# Fitting a minibinder to the helices of dephospho-CoA kinase

This site on dephospho-CoA kinase from Alphaproteobacteria mixes exposed aromatic and aliphatic side chains with lysines, arginines and serines. A binder has to cover the greasy surfaces while accommodating the polar groups between them, which lose their water as the interface closes.

Target sequence: MIPFVLALGGYSESGKSSSARYLSTRGFARIKIAALYKRIYERVDTDLGFVAWSSWIDTENPEWIGERFVDELRAEAQRRSADRCTIESLYGDTLARELKRHFGDRFKVVFIDLDHGTRLKRQMEREGLSTIDEARAMMEPRDEMKRRWGADRVRTLADIVLRNDGAISDLHLKLDGLVASFA

Starting design, a minibinder of 65 residues: SIKLTDEQLEAARAIIFDIANESDDPDLVTLAFRHGVAEGLDDVLNTVRPGLSPRKRAILEEAEA

Predicted complex (target, then binder):
């Protein structure tokens, strides 16, 4: 059986992780990409260490690794008796395209959006920082790396962009409504 | 042994970043940080460092020693 898969994207302090945590209390299995890659790695015959292999296979044969990832995702959903799951941290558009090809309408991408200035304030408050410049120094390199790895392309592939400009309870209501629309 | 291309090193940075931020498995974190140090990927290591838990910070410092 093919589970329903919700991929969550977003820049730092957008609410992406909070959304994944909330959905995990609502019957979604929260699945980490690196854990599935490690299970695939454990069955291959290679001289490469895990990180080197993972980076090598993503570029050398994205369709091969995409197929194995799909199989591991289905197996993990089955082990948890979950017909719905979330994944996070799609850092490029390659895996998103492979998942779309294999899952069709049972794969949706949601980008959690929040303006840069508000995200800086959240970073400052969460870390107890005295100035916005300290928050910028922490957040901007993380956002730049996500952009470099294709976060903007993942955003353009998003089936929905969900704005997180209110309280946490507003985010939860929006997620509940979104999940109901996929039923 | 396989030498990684620049594109593959960029993918390695993304993998290290994801593990540093999202994994609770100390073995995965160790593998990621050792790889980052060995390949001289200071940009990703310095980017994640401020947000590391004490446990993960200790793992990174050990890899850099």
């Amino acid at each position: 059986m093919i589970p329903f898969v919700l991929a969550l994207g977003g820049y730092s302090e957008s609410g992406k992780s909070s959304s994944a945590r909330y959905l995990s209390t609502r019957g979604f299995a929260r699945i980490k990409i690196a854990a599935l890659y490690k299970r695939i790695y454990e069955r291959v015959d290679t001289d490469l260490g895990f990180v080197a292999w993972s980076s090598w296979i993503d570029t050398e044969n994205p369709e091969w690794i995409g197929e194995r990832f799909v199989d591991e995702l289905r197996a993990e959903a089955q082990r948890r008796s979950a017909d719905r799951c979330t994944i996070e941290s799609l850092y490029g558009d390659t895996l998103a395209r492979e998942l779309k090809r294999h899952f069709g309408d049972r794969f949706k991408v949601v980008f959690i959006d929040l303006d840069h200035g508000t995200r800086l304030k959240r970073q400052m408050e969460r870390e107890g920082l005295s100035t916005i410049d300290e928050a910028r120094a922490m957040m901007e390199p993380r956002d730049e790396m996500k952009r470099r790895w294709g976060a903007d392309r993942v955003r353009t592939l998003a089936d929905i962009v969900l704005r997180n400009d209110g309280a946490i309870s507003d985010l939860h209501l929006k997620l509940d409504g979104l999940v109901a629309s996929f039923a | 042994s396989i030498k990684l291309t620049d594109e593959q090193l960029e993918a390695a940075r993304a993998i290290i970043f994801d593990i540093a931020n999202e994994s609770d498995d100390p073995d995965l974190v160790t593998l990621a940080f050792r790889h980052g140090v060995a390949e001289g990927l200071d940009d990703v290591l310095n980017t994640v460092r401020p947000g590391l838990s004490p446990r993960k910070r200790a793992i990174l410092e050990e890899a850099e020693a």

All structures and binding effects here are computed, not measured. Each candidate is built from, and compared with, the current lead. Edited residues always belong to the binder, and the residues they touch belong to the target.

## Along the binder's first helix

The first candidate has tyrosine in place of Ala12, which only grazes the target's Val51 and Ser55. Computed binding goes down sharply. No reliable bound arrangement emerges, perhaps because the gap is too narrow for an aromatic ring.

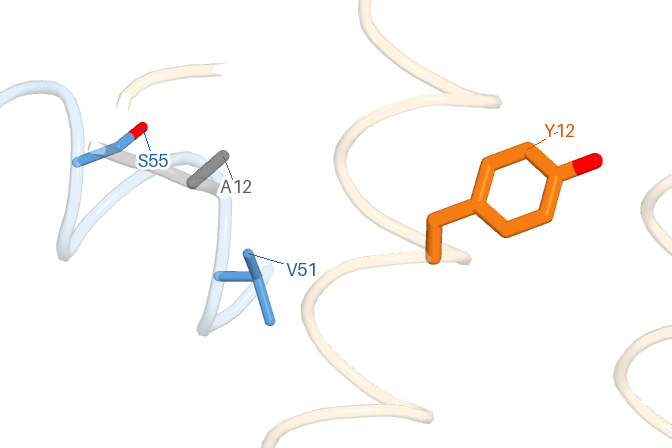
Tyrosine in place of Ala12, overlaid on the earlier pose beside Val51 and Ser55, with the old side chain gray, the new one orange and target residues blue. The close-ups each come from a single predicted structure, whose polar contacts are dashed; the description keeps to bonds found in a majority of the models.

Next come tyrosine in place of Ala11, which rests on Ser55, and histidine in place of Ala14, which lies against Tyr91 and Trp149. Predicted binding is essentially unchanged. Tyr11 extends to Asp58 and Thr59 and His14 keeps both aromatic partners, while the binder's Asp18 loses its packing with Tyr91. There seems to be room here, but filling it this way brings no net gain.

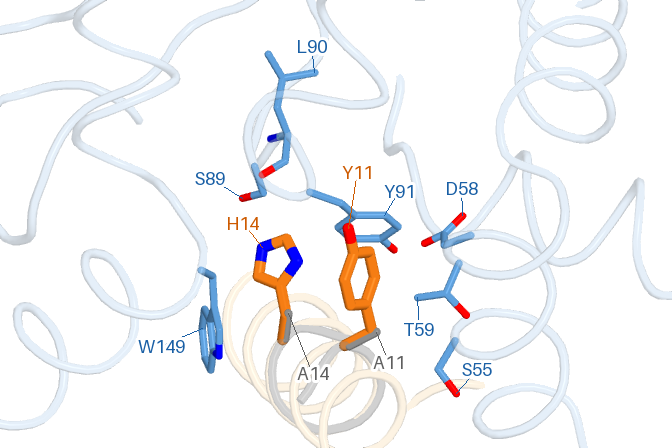
Tyrosine in place of Ala11 and histidine in place of Ala14, with Ser55, Asp58, Thr59, Tyr91 and Trp149.

Another candidate combines glutamine in place of Glu7, which has no stable partner, with leucine in place of Ala12, beside Val51 and Ser55. It is expected to be a much weaker binder, and its placement is uncertain. Crowding at position 12 is plausible, though the two edits cannot be separated. The starting design is still the current lead.

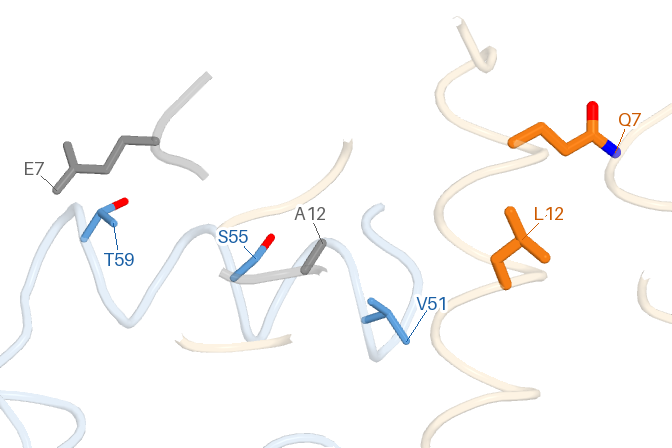
Leucine in place of Ala12 and glutamine in place of Glu7, overlaid on the earlier pose near Val51, Ser55 and Thr59.

## The hydrophobic patches and their polar borders

Proline in place of Ala14, which touches Tyr91 and Trp149, is paired with phenylalanine in place of His35, which touches Val51 and Ala52. Together they are predicted to boost binding, and this candidate becomes the current lead. Both new residues keep the old partners, although a few contacts elsewhere disappear, including the hydrogen bond from the binder's Gln8 to Thr59. Phenylalanine may suit a nonpolar patch better than histidine, and proline rings often sit well on aromatics, but neither edit can be credited alone.

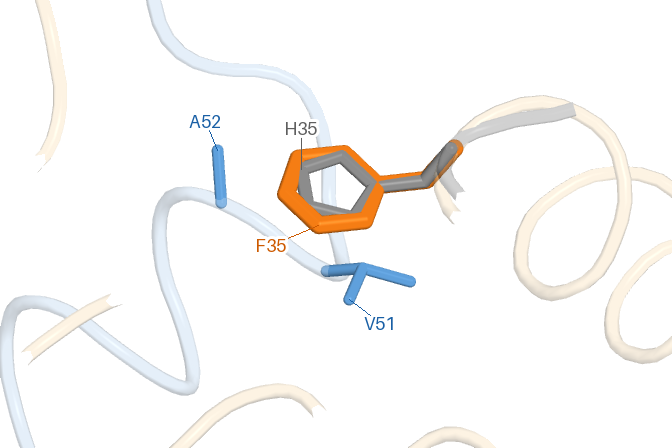
Phenylalanine in place of His35, with Val51 and Ala52.

The following candidate puts aspartate in place of Asn21, which has no persistent contact in the current lead. Computed binding goes down steeply. Asp21 does form a salt bridge with Arg142, but the binder's Glu10 loses its hydrogen bond to Trp149, and its Phe17 leaves Tyr91. The new pair may not repay the cost of stripping water from a charge and disturbing the neighbors.

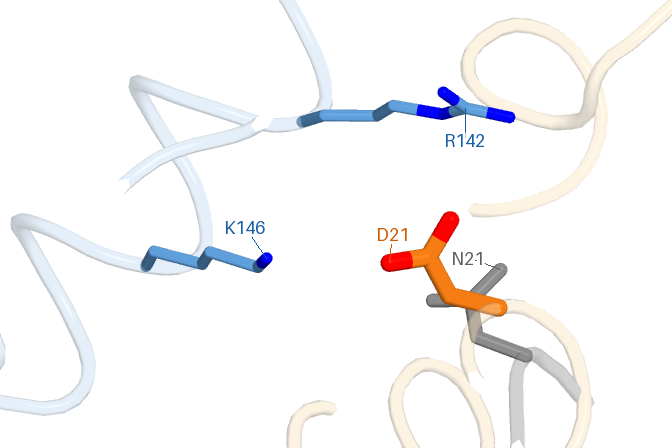
Aspartate in place of Asn21, with Arg142 and Lys146.

With tryptophan in place of Phe35, which covers Val51 and Ala52, the design is expected to be a weaker binder. Trp35 touches the same pair. Elsewhere the binder's Gln8 and Ile15 regain contacts, but its Leu31 comes away from Phe50, suggesting that the larger ring shifts the second helix.

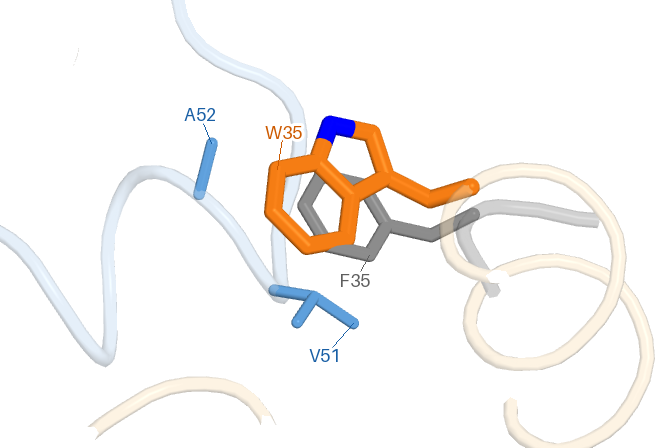
Tryptophan in place of Phe35, with Val51 and Ala52.

Aspartate in place of Gln8 alters a residue that lies against Trp56 and Thr59, hydrogen-bonds to Glu60 and shares a backbone hydrogen bond with Ser55. Computed binding holds about level. Asp8 retains the Ser55 and Trp56 contacts and hydrogen-bonds to Thr59 instead of Glu60, apparently an even trade. The current lead keeps Gln8.

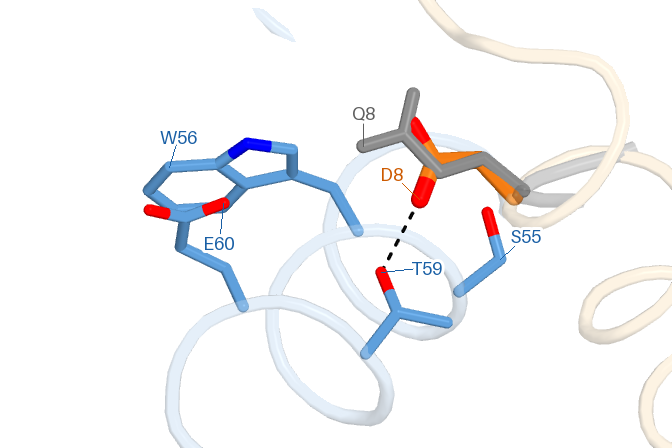
Aspartate in place of Gln8, with Ser55, Trp56, Thr59 and Glu60.

## Around Arg148, Trp149 and Lys16

One candidate carries valine in place of Ile16, which just brushes Val51, and tyrosine in place of Asp43, which contacts Met145 and forms a salt bridge with Arg148. The pair is predicted to diminish binding greatly, leaving no dependable model of the complex. Removing Arg148's acidic partner is a likely cause, though valine's poorer fit to helices could contribute.

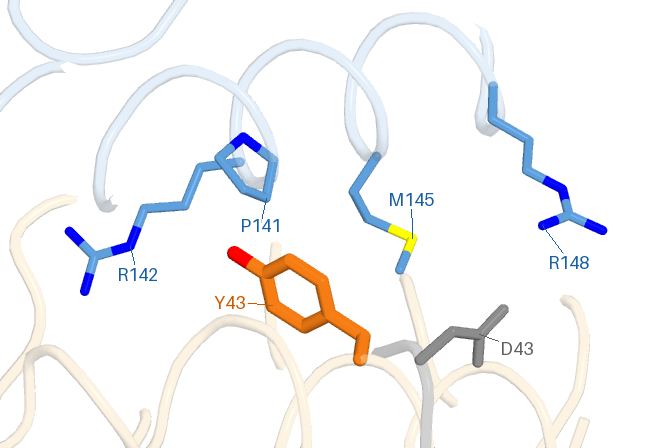
Tyrosine in place of Asp43, with Pro141, Arg142, Met145 and Arg148.

The next has proline in place of Glu22 and aspartate in place of Pro50. Glu22 forms a salt bridge with Lys16 and a backbone hydrogen bond with Lys32, despite sitting near the like-charged Glu88, and Pro50 rests on Met138. Computed binding goes far down, and the binder finds no convincing position. Either edit might explain this: one removes a charge pair and constrains the backbone, while the other sets a charge against methionine.

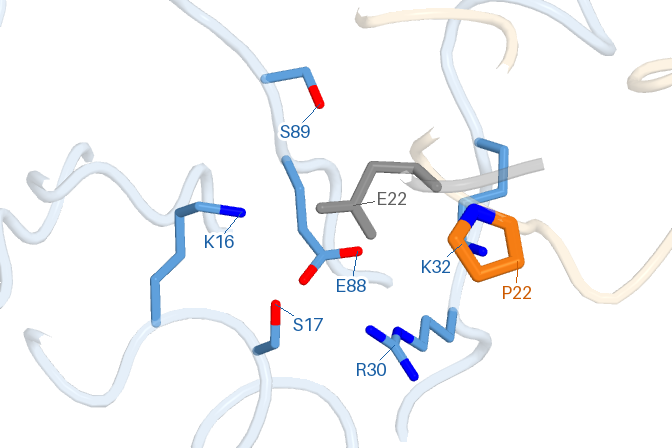
Proline in place of Glu22, overlaid on the earlier pose near Lys16, Lys32 and Glu88.

Alanine in place of Leu4, which contacts Ala52, arrives with arginine in place of Glu10, which pairs with Arg148 and hydrogen-bonds to Trp149. A much weaker binder is expected. Neither new residue holds a stable contact, and the binder's Gln8 loses Thr59 and Glu60. Repulsion from Arg148 and lost nonpolar packing may both matter.

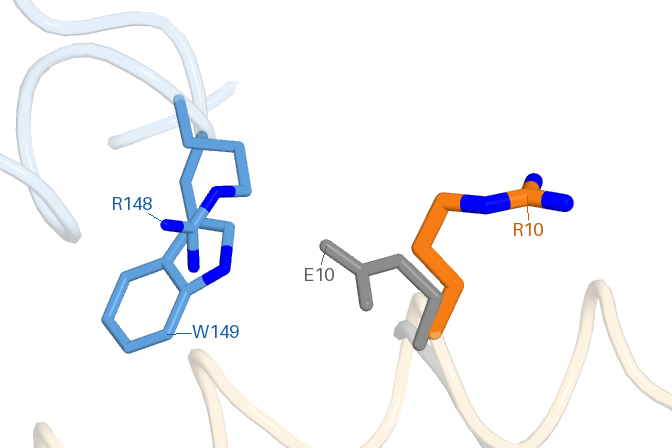
Arginine in place of Glu10, with Arg148 and Trp149.

Valine in place of Pro14, against Tyr91 and Trp149, leaves predicted binding about where it was. Val14 touches both rings, so this spot does not seem to require proline specifically. Pro14 stays in the current lead.

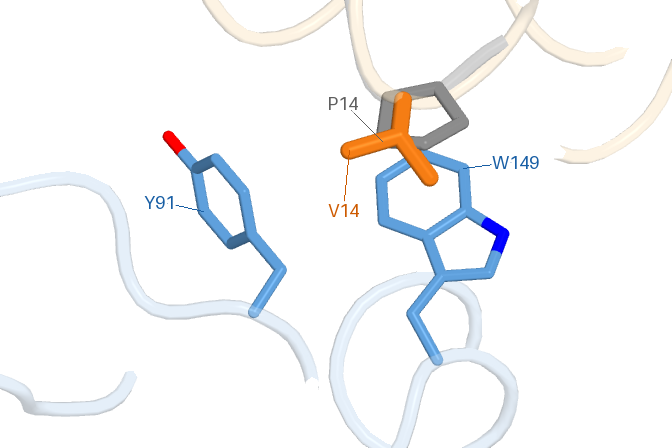
Valine in place of Pro14, with Tyr91 and Trp149.

Aspartate in place of Glu10 shortens the partner of Arg148 and Trp149 by one carbon. This is predicted to diminish binding severely. Asp10 engages neither residue, and the binder's Asp43 also loses its salt bridge to Arg148. Gains elsewhere, including a bridge from the binder's Glu22 to Lys146, do not compensate. Position 10 appears to need reach as well as negative charge.

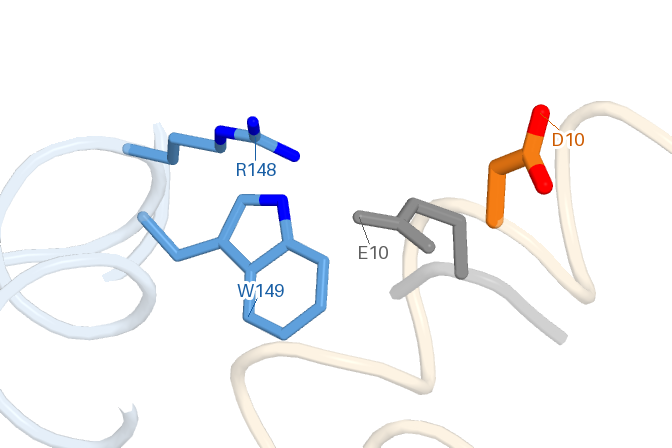
Aspartate in place of Glu10, with Arg148 and Trp149.

## The Ser55 face and the far edges

Asparagine in place of Ala12 revisits the light contact with Val51 and Ser55. Computed binding barely moves, so the edit is not kept. Asn12 packs against Val51 and hydrogen-bonds to Ser55, while the binder's Leu31 loses Phe50. Asparagine is close to leucine in size, so polarity may help determine what this gap tolerates.

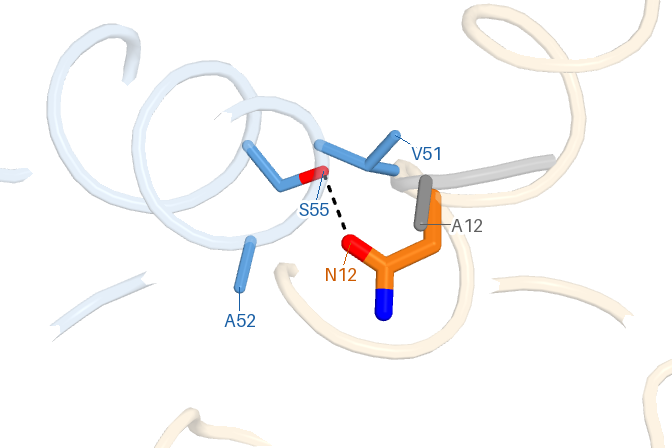
Asparagine in place of Ala12, with Val51, Ala52 and Ser55.

Arginine in place of Glu22, the partner of Lys16 and Lys32, is combined with threonine in place of Asp43, the partner of Met145 and Arg148. Computed binding goes down by a wide margin, with no trustworthy placement. Both salt bridges lose their acid, a plausible cause, although their separate importance remains unknown.

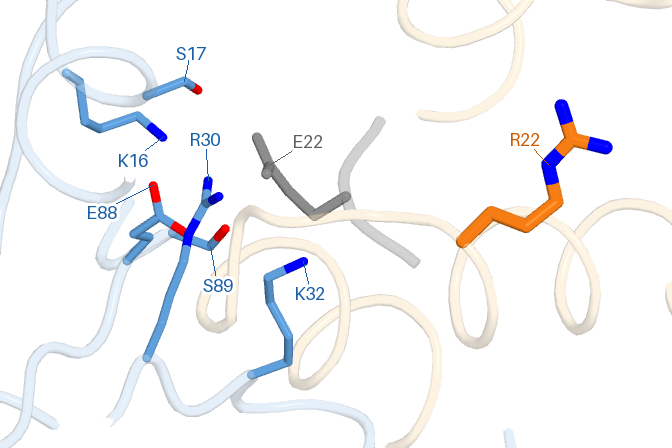
Arginine in place of Glu22, overlaid on the earlier pose near Lys16, Lys32 and Glu88.

Methionine in place of Gly51 adds a side chain where the binder only skims Met138 and Arg142. The candidate is expected to be a far weaker binder. Met51 packs against both, yet the binder's distant Gln8 loses Thr59 and Glu60. The added bulk may tilt the binder, or the backbone may need glycine's flexibility.

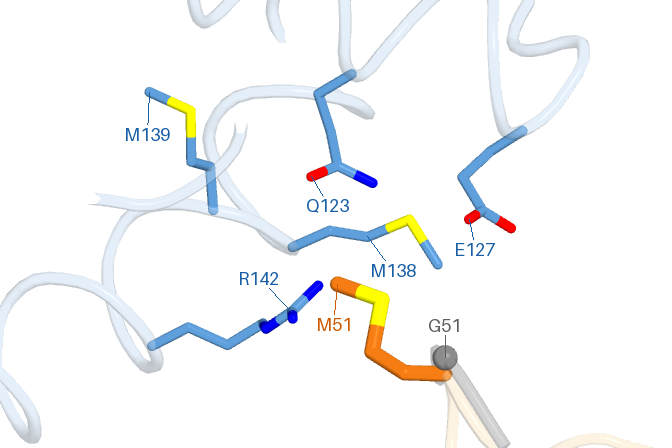
Methionine in place of Gly51, with Met138 and Arg142.

Histidine in place of Gln8 changes the residue that meets Ser55, Trp56, Thr59 and Glu60. Computed binding goes up, and this candidate becomes the current lead. His8 preserves all four contacts. Elsewhere in the binder, Ile2 regains Trp56, and Asn21 and the Val48 backbone hydrogen-bond to Arg142, while Glu10 loses its bond to Trp149. A rigid polar ring may seat the helix better, though the local contacts alone do not explain the gain.

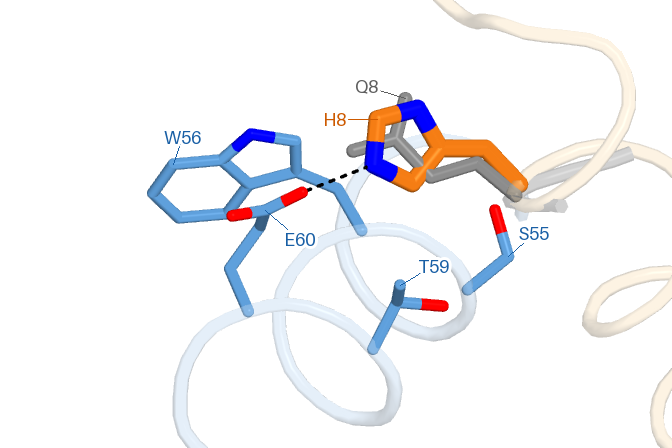
Histidine in place of Gln8, with Ser55, Trp56, Thr59 and Glu60.

## The interface as a whole

The best design overall carries His8, Pro14 and Phe35. It is expected to be a much stronger binder than the starting design, and its interface is modelled with confidence.

Final sequence: SIKLTDEHLEAARPIIFDIANESDDPDLVTLAFRFGVAEGLDDVLNTVRPGLSPRKRAILEEAEA

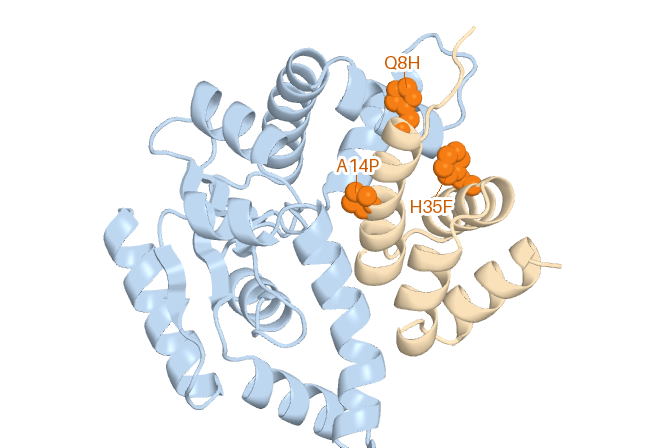
The final complex, with the target pale blue, the binder pale orange and the side chains that differ from the start as orange spheres.

The predictions favor a binder with histidine at position 8, packing on the target's Trp56 and hydrogen-bonding to its Glu60. They favor phenylalanine over tryptophan at 35, against the target's Val51 and Ala52, and accept proline or valine at 14, against its Tyr91 and Trp149. The binder's Phe17, Leu28 and Thr47 supply further packing, though no candidate tests them.

For the target's basic residues, the predictions favor a full-length glutamate at 10 facing Arg148. They also support keeping the binder's Glu22 for Lys16 and Asp43 for Arg148, on evidence from paired edits only. Position 12 is best left as alanine or asparagine, 21 as neutral asparagine and 51 as glycine. The changes to avoid are bulk in those tight gaps at 12 and 51, a negative charge at 21, and shortening or removing the acids that already reach their partners.